# A nanobody against a Bacteroides transcriptional regulator

The surface this nanobody covered was built from several helices and the loops between them, with hydrophobic side chains lying beside exposed backbone groups. It belongs to a transcriptional regulator from Bacteroides, and the sequence may be just one domain of that protein. All structures and binding outcomes described here were computed, not measured.

Target sequence: MDAIILQENIEGLLSLVRMLLPGGGSAGCVYLDDLSALQRSIHEKINDLYSQRGETPEQDATLCLAILQGYNVSMYANPEDEERKQAVLTRSLSLLDVLPPSLLKQQLSAVCHGMQELCEIN

Starting nanobody: DVQLVESGGGLVQPGGSLRLSCAYSGSIRRFKNLDWYRQAPGKERELVAGIFRIIFQNADSTNYADSVKGRFTISRDSAKNTVYLQMNSLKPEDTAVYYCNAKRSRGGRIIEYWGQGTQVTVSS

Folding the sequences together gives this model.
């Protein structure tokens, strides 16, 4: 996928994720009729992006961050999704070793540590 | 096994308030999704409010049925293994049995747990 098109698709995923975050919608709330549709749309975008790679470590980190945030705000009971989530987590940890200090690195580190903690208590 | 026990139901006048509690016999941290449902006589059980943890922020995301938005607030206290539903500005149409529910994903399956329910009656 072209790097510009990839970046647009990453932003598309993030825009959906933001709708499920505190303060992301009006009054920080999501109506239930919209919740399932948003979660389904997020899952579809993750499936489209999972096999992609960023052109640079920074773009690849932005991609991984978006995918991990997408998995966190949705719930899927599918062994394939668990395998993909673990693969992206492993890839993200490797990127943290090479990224310079930045907001992106801080964000990726936070989501990786949160994901690892959740896996350990389950 | 995880057991969920609701409490705090009762009889209240329209415009009144109640706080429901759902106590968990095990660690609430194991569950990503924690929800309140209700079932009125002759109606299907419906989702009222949900809460889930945002692992990349120190925050929870909440969601509500349109009929209760602005009046009900879901929250959790992980130290007490308890989920709350603060119900304000209660209306007769809120009369129902309220159930707490927890979901976890394990081995590619969703495992679901239900409480026994607590009656809320809003009487004019």

Numbering is sequential along each chain, with no antibody scheme. Mutations are always in the binder, and target residues are identified as such.

At the start, the binder's CDR2 lay across the target's L21, N72 and V73 and reached the helix carrying V111 and M115. Framework residues ran alongside the target's C29 to L32, CDR1 met its N72 to M75 stretch, and CDR3 rested against its A77. Each step mutated the working design, the best one so far.

## Step 1: F52L+R53P+Q57P+R109K

Relative to the working design, F52L+R53P+Q57P+R109K made the predicted interaction far weaker, and the set was dropped. In CDR2, F52 had packed on the target's V73, and the backbone of R53 had hydrogen-bonded to target N72. Q57 and the CDR3 residue R109 had only grazed the surface. The variant could not be placed reliably, leaving no new contacts to read. Two prolines may have distorted CDR2, but no single mutation could be blamed.

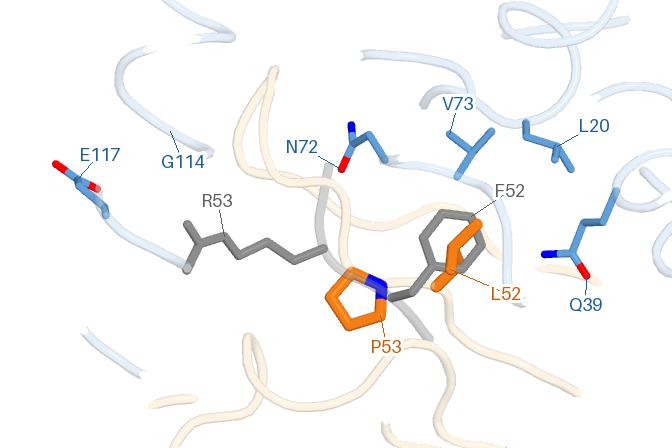
F52L and R53P near target N72, V73 and E117, with old side chains in gray, new ones in orange and target residues in blue. Throughout, dashed lines are the polar contacts of just the one model drawn; the description keeps to bonds found in a majority of the models.

## Step 2: I55M+G108L

The model suggested that I55M+G108L greatly hindered recognition of the target, so neither was kept. I55 had packed against target N72, G114 and M115 while its backbone bonded to N72; G108 in CDR3 had brushed target A77 to P79. Again no trustworthy pose emerged. Methionine gives up isoleucine's compact branching, and leucine restricts a backbone that glycine leaves free, so either could have mattered.

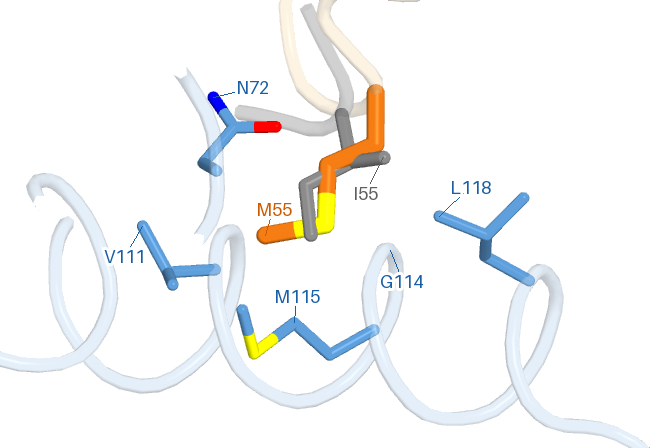
I55M beside target N72, G114 and M115.

## Step 3: I55V+S105E

With the working design as the baseline, I55V+S105E raised predicted affinity, and this variant became the working design. V55 kept isoleucine's contacts and added target L118. In CDR3, S105 had hardly reached target A77, whereas E105 packed on target M75 and formed a salt bridge with target K85. The binder also gained backbone hydrogen bonds from T62 to target V30 and from G108 to target N78, though K69 slipped off target C29. The charge pair was an attractive explanation, but the two mutations were not tested separately.

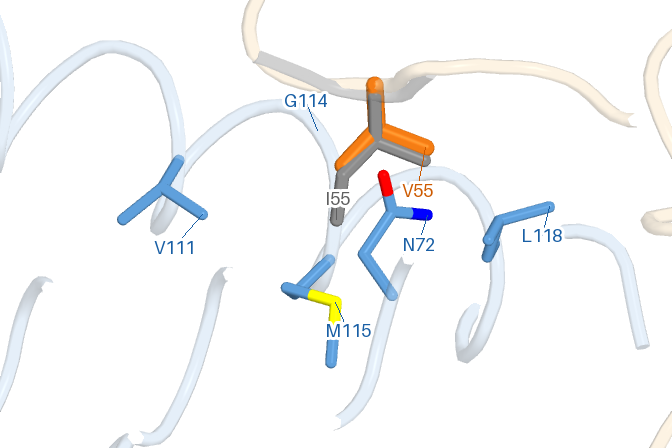
I55V among target N72, G114, M115 and L118.

## Step 4: F52M+I54T+F56V+E105A

Binding was evaluated for F52M+I54T+F56V+E105A, which hurt it badly in the prediction; the set was discarded. F52 had rested on target V73, I54 on target L21, and F56 among target L21, Q69, N72, V73 and V111. No dependable complex was obtained. Stripping hydrophobic bulk from CDR2 while removing the acid that paired with target K85 plausibly cost too much at once.

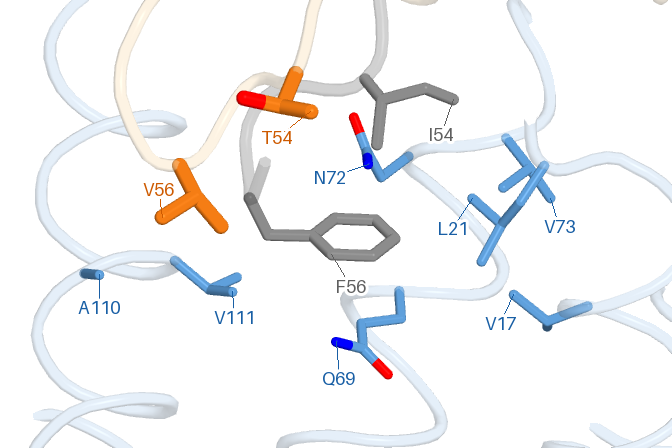
F56V and I54T near target L21, Q69, N72, V73 and V111.

## Step 5: F52W+I110L

In the modelled complex, F52W+I110L reduced affinity sharply and was not carried forward. W52 lay on target L35 instead of V73, and L110 in CDR3 kept target A77 but lost M75. Hydrogen bonds from the binder's K32 to target N72 and from T62 to target V30 disappeared, and E105 came near the like charge of target E82. Such scattered changes suggested that the larger ring had shifted the whole binder.

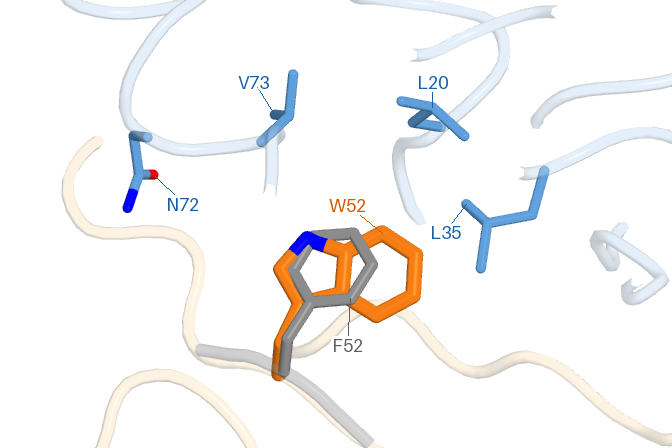
F52W near target L35 and V73.

## Step 6: Q57L+I110L

Q57L+I110L left predicted target engagement about the same, and the working design stood. Where glutamine had skimmed target L21 and P22, L57 packed on L21, a natural hydrophobic partner. L110 held target M75 and released A77. The binder's K69 gained a hydrogen bond to target Y31, but A59 left target P22, E105 left target M75, and T62 lost its bond to target V30. Gains and losses appeared to cancel.

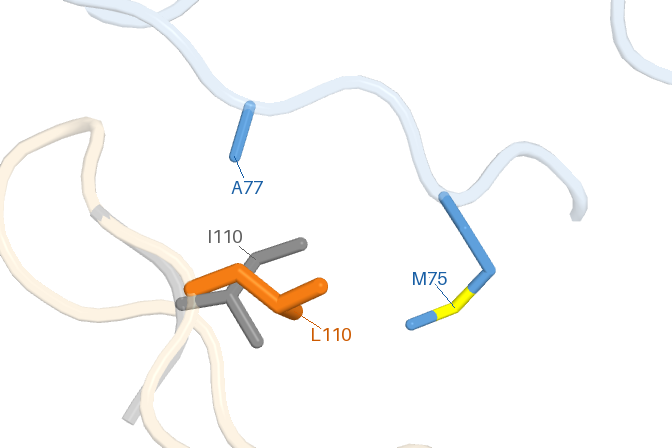
I110L beside target M75 and A77.

## Step 7: N33R+F52Y+R53L+Q57G

Compared with the working design, N33R+F52Y+R53L+Q57G made the computed interaction much weaker and was set aside. In CDR1, N33 had packed on target M75, while R33 only brushed target L32 and L35. Y52 stayed on target V73 and added hydrogen bonds to its backbone and to target Q39. R53 had by now been bonding to target N72 and pairing with target E117; L53 held neither, and G57 made no lasting contact. The binder's I54 and V55 also lost contacts, so tyrosine's new bonds apparently could not offset a loosened CDR2.

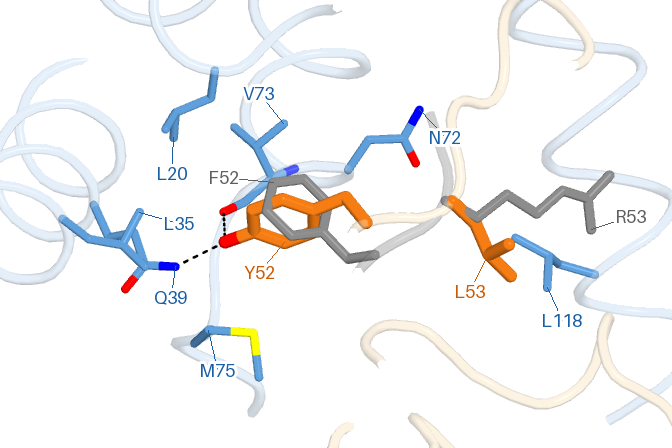
F52Y and R53L near target Q39, N72 and V73.

## Step 8: F52L+F56Y+I110L+I111V

The model suggested that F52L+F56Y+I110L+I111V made little difference to recognition, so the working design was retained. L52 still packed on target V73. Y56 kept target Q69, N72 and V111, giving up L21 and V73 and adding A110. L110 lost target M75 and only grazed A77, and position 111 stayed off the interface. The binder's R53 lost its salt bridge and V55 left target M115, while K69 gained contacts with target C29 and Y31. In this combination, at least, position 52 did not need an aromatic ring.

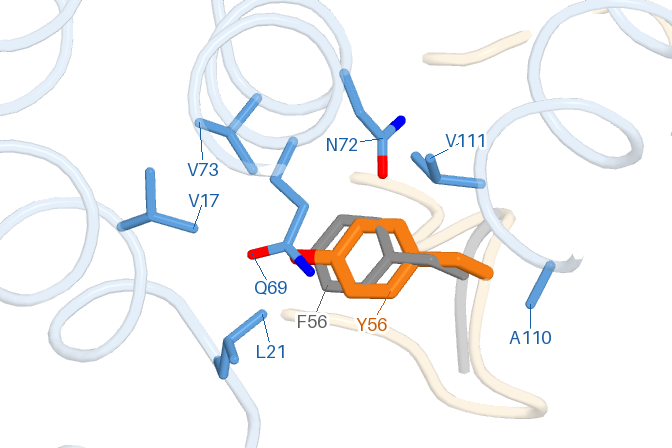
F56Y among target Q69, N72, A110 and V111.

## Step 9: R30N+G108K

Against that same baseline, R30N+G108K lowered predicted affinity and was dropped. In CDR1, R30 had packed on target I121 and bonded through its backbone to target N122; N30 bonded to the backbone of target E117 instead. K108 lay against target P79 and E82 but lacked glycine's backbone bond to N78. The binder's E105 left target M75 and approached E82, and T62 lost its bond to target V30. A side chain at 108 may have prevented the close backbone approach, although R30N could also have contributed.

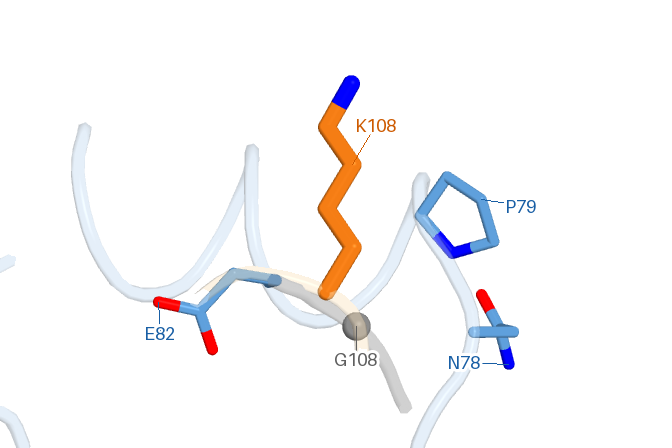
G108K beside target N78, P79 and E82.

## Step 10: R53L+F56L+G108S+I110L

When R53L+F56L+G108S+I110L was evaluated, it hurt predicted binding severely and was rejected. L53 again lost target N72 and E117. L56 kept target N72 but left the rest of phenylalanine's site for G114, M115 and L118. S108, like lysine, traded the bond to target N78 for packing on P79 and E82, and L110 retained only target A77. The binder's I54 and Q57 found new contacts, but K32 and N33 lost their hold on target Y71, N72 and M75. CDR2 seemed to have slid at CDR1's expense.

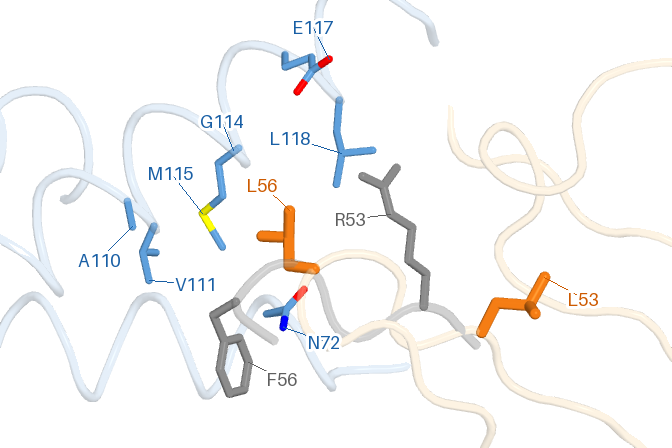
F56L and R53L near target N72, G114, M115, E117 and L118.

## Step 11: Q57L+G107R+R109Y+I110L

In complex with the target, Q57L+G107R+R109Y+I110L was predicted to enhance affinity, and it became the working design. L57 packed on target L21 and L110 on target M75, as in step 6. R107, like the glycine before it, only skimmed target E82. R109 had made no stable contact, whereas Y109 packed on target P79, and the binder's E105 moved from target M75 to A77. Since the two leucines alone had been neutral, the gain probably required G107R, R109Y or both. Tyrosine was the likelier source, as aromatic rings pack well on proline.

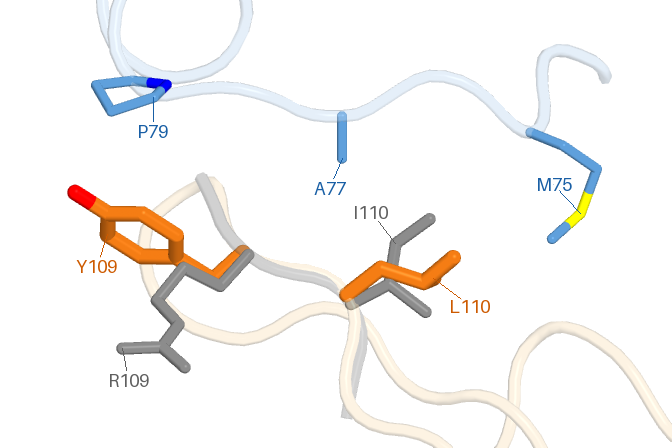
I110L and R109Y beside target M75, A77 and P79.

## Step 12: R29N+K32Q+R53F+F56H

Relative to the new working design, R29N+K32Q+R53F+F56H made the predicted interaction far weaker and was not kept. R29 in CDR1 and R53 had both paired with target E117, K32 had bonded to the backbone of target Y71 and S74, and F56 had packed among target L21, Q69, N72 and V111. The variant gave no credible pose. Losing those positive charges while making position 56 more polar offered several possible causes.

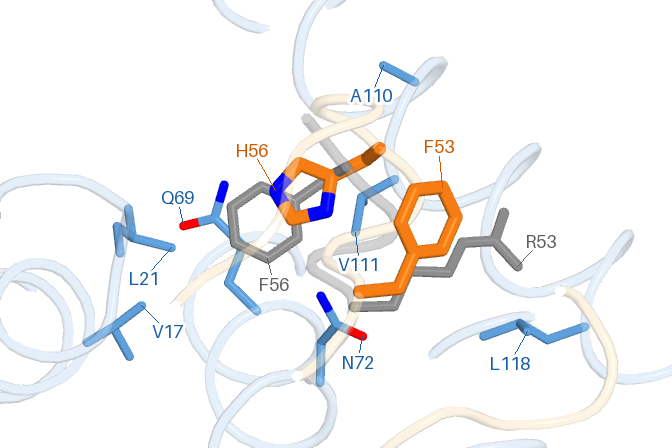
F56H and R53F near target L21, Q69, N72 and V111.

## Step 13: L57V+E105S

The model suggested that L57V+E105S strongly hindered recognition, and the pair was discarded. The shorter V57 no longer held target L21. S105 lost both target A77 and the K85 salt bridge, merely brushing E82. The binder's V55 and F56 picked up hydrophobic contacts, but R30 left target I121 and N122, and N63 left target V30. Glutamine at 57 had been tolerated with little contact, so I suspected the lost charge more, though this step could not separate them.

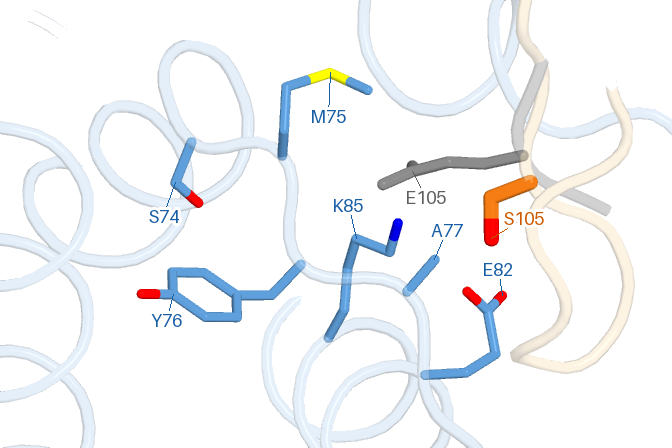
E105S near target A77, E82 and K85.

## Step 14: F52L+R53P+E105A+Y109K

Taking the working design as the baseline, F52L+R53P+E105A+Y109K lowered computed affinity and was dropped. L52 stayed on target V73, and P53 preserved the backbone bond to target N72 but could not pair with E117. A105 lost target A77 and K85, and K109 lost target P79. The binder's K32, A59 and G108 also gave up contacts. CDR2 thus still docked with proline at 53, and the decline plausibly reflected the missing charge pairs and tyrosine packing together.

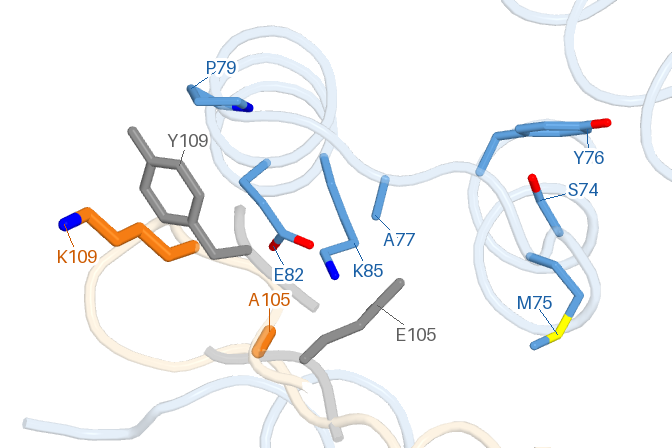
E105A and Y109K near target A77, P79, E82 and K85.

## Step 15: N33F+V55I

Binding was evaluated for N33F+V55I, which hurt it in the prediction, so the working design stayed. F33 packed on target M75 as asparagine had. I55 kept valine's contacts with target N72, G114 and M115 and added V111. The contacts did not explain the loss.

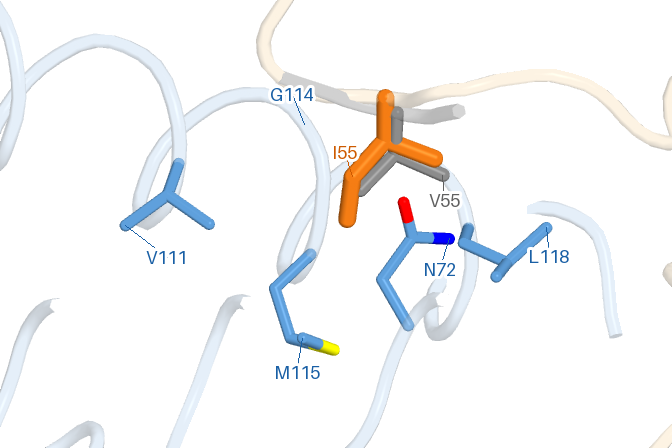
V55I among target N72, V111, G114 and M115.

## The final design and what the target wants

The best design came from step 11 and carried I55V+Q57L+S105E+G107R+R109Y+I110L. It was predicted to bind far better than the starting nanobody, with a confidently modelled interface.

Final sequence: DVQLVESGGGLVQPGGSLRLSCAYSGSIRRFKNLDWYRQAPGKERELVAGIFRIVFLNADSTNYADSVKGRFTISRDSAKNTVYLQMNSLKPEDTAVYYCNAKRERRGYLIEYWGQGTQVTVSS

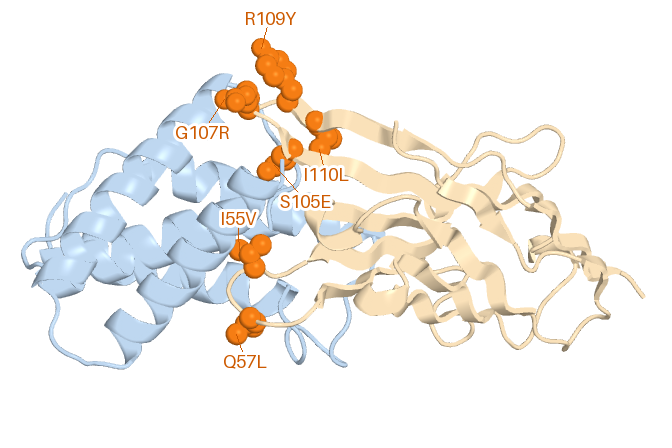
The whole final complex, with the target in pale blue, the binder in pale orange and side chains that differ from the start as orange spheres.

Mutations always came in groups, so these preferences are inferences. The predictions favored a hydrophobic CDR2 over the target's L21, N72, V73 and the V111 to M115 helix: phenylalanine or leucine at binder position 52, isoleucine at 54, compact valine at 55, phenylalanine or tyrosine at 56 and leucine at 57. In CDR3 they favored an acid at 105 for target K85, glycine at 108 for backbone bonding to target N78, and tyrosine at 109 on target P79.

Around this core, the favored design kept arginines at 29 and 53 facing target E117, K32 on the backbone of target Y71 and S74, and R30, R104 and R106 at target N122. Framework residues T62 and Y64 paired their backbones with the target's V30 to L32 stretch.

The predictions disfavored sets that put tryptophan or tyrosine at 52, replaced R53 or E105, shrank the side chain at 56, or added one at 108. Poses that brought the binder's E105 close to target E82 also fared poorly.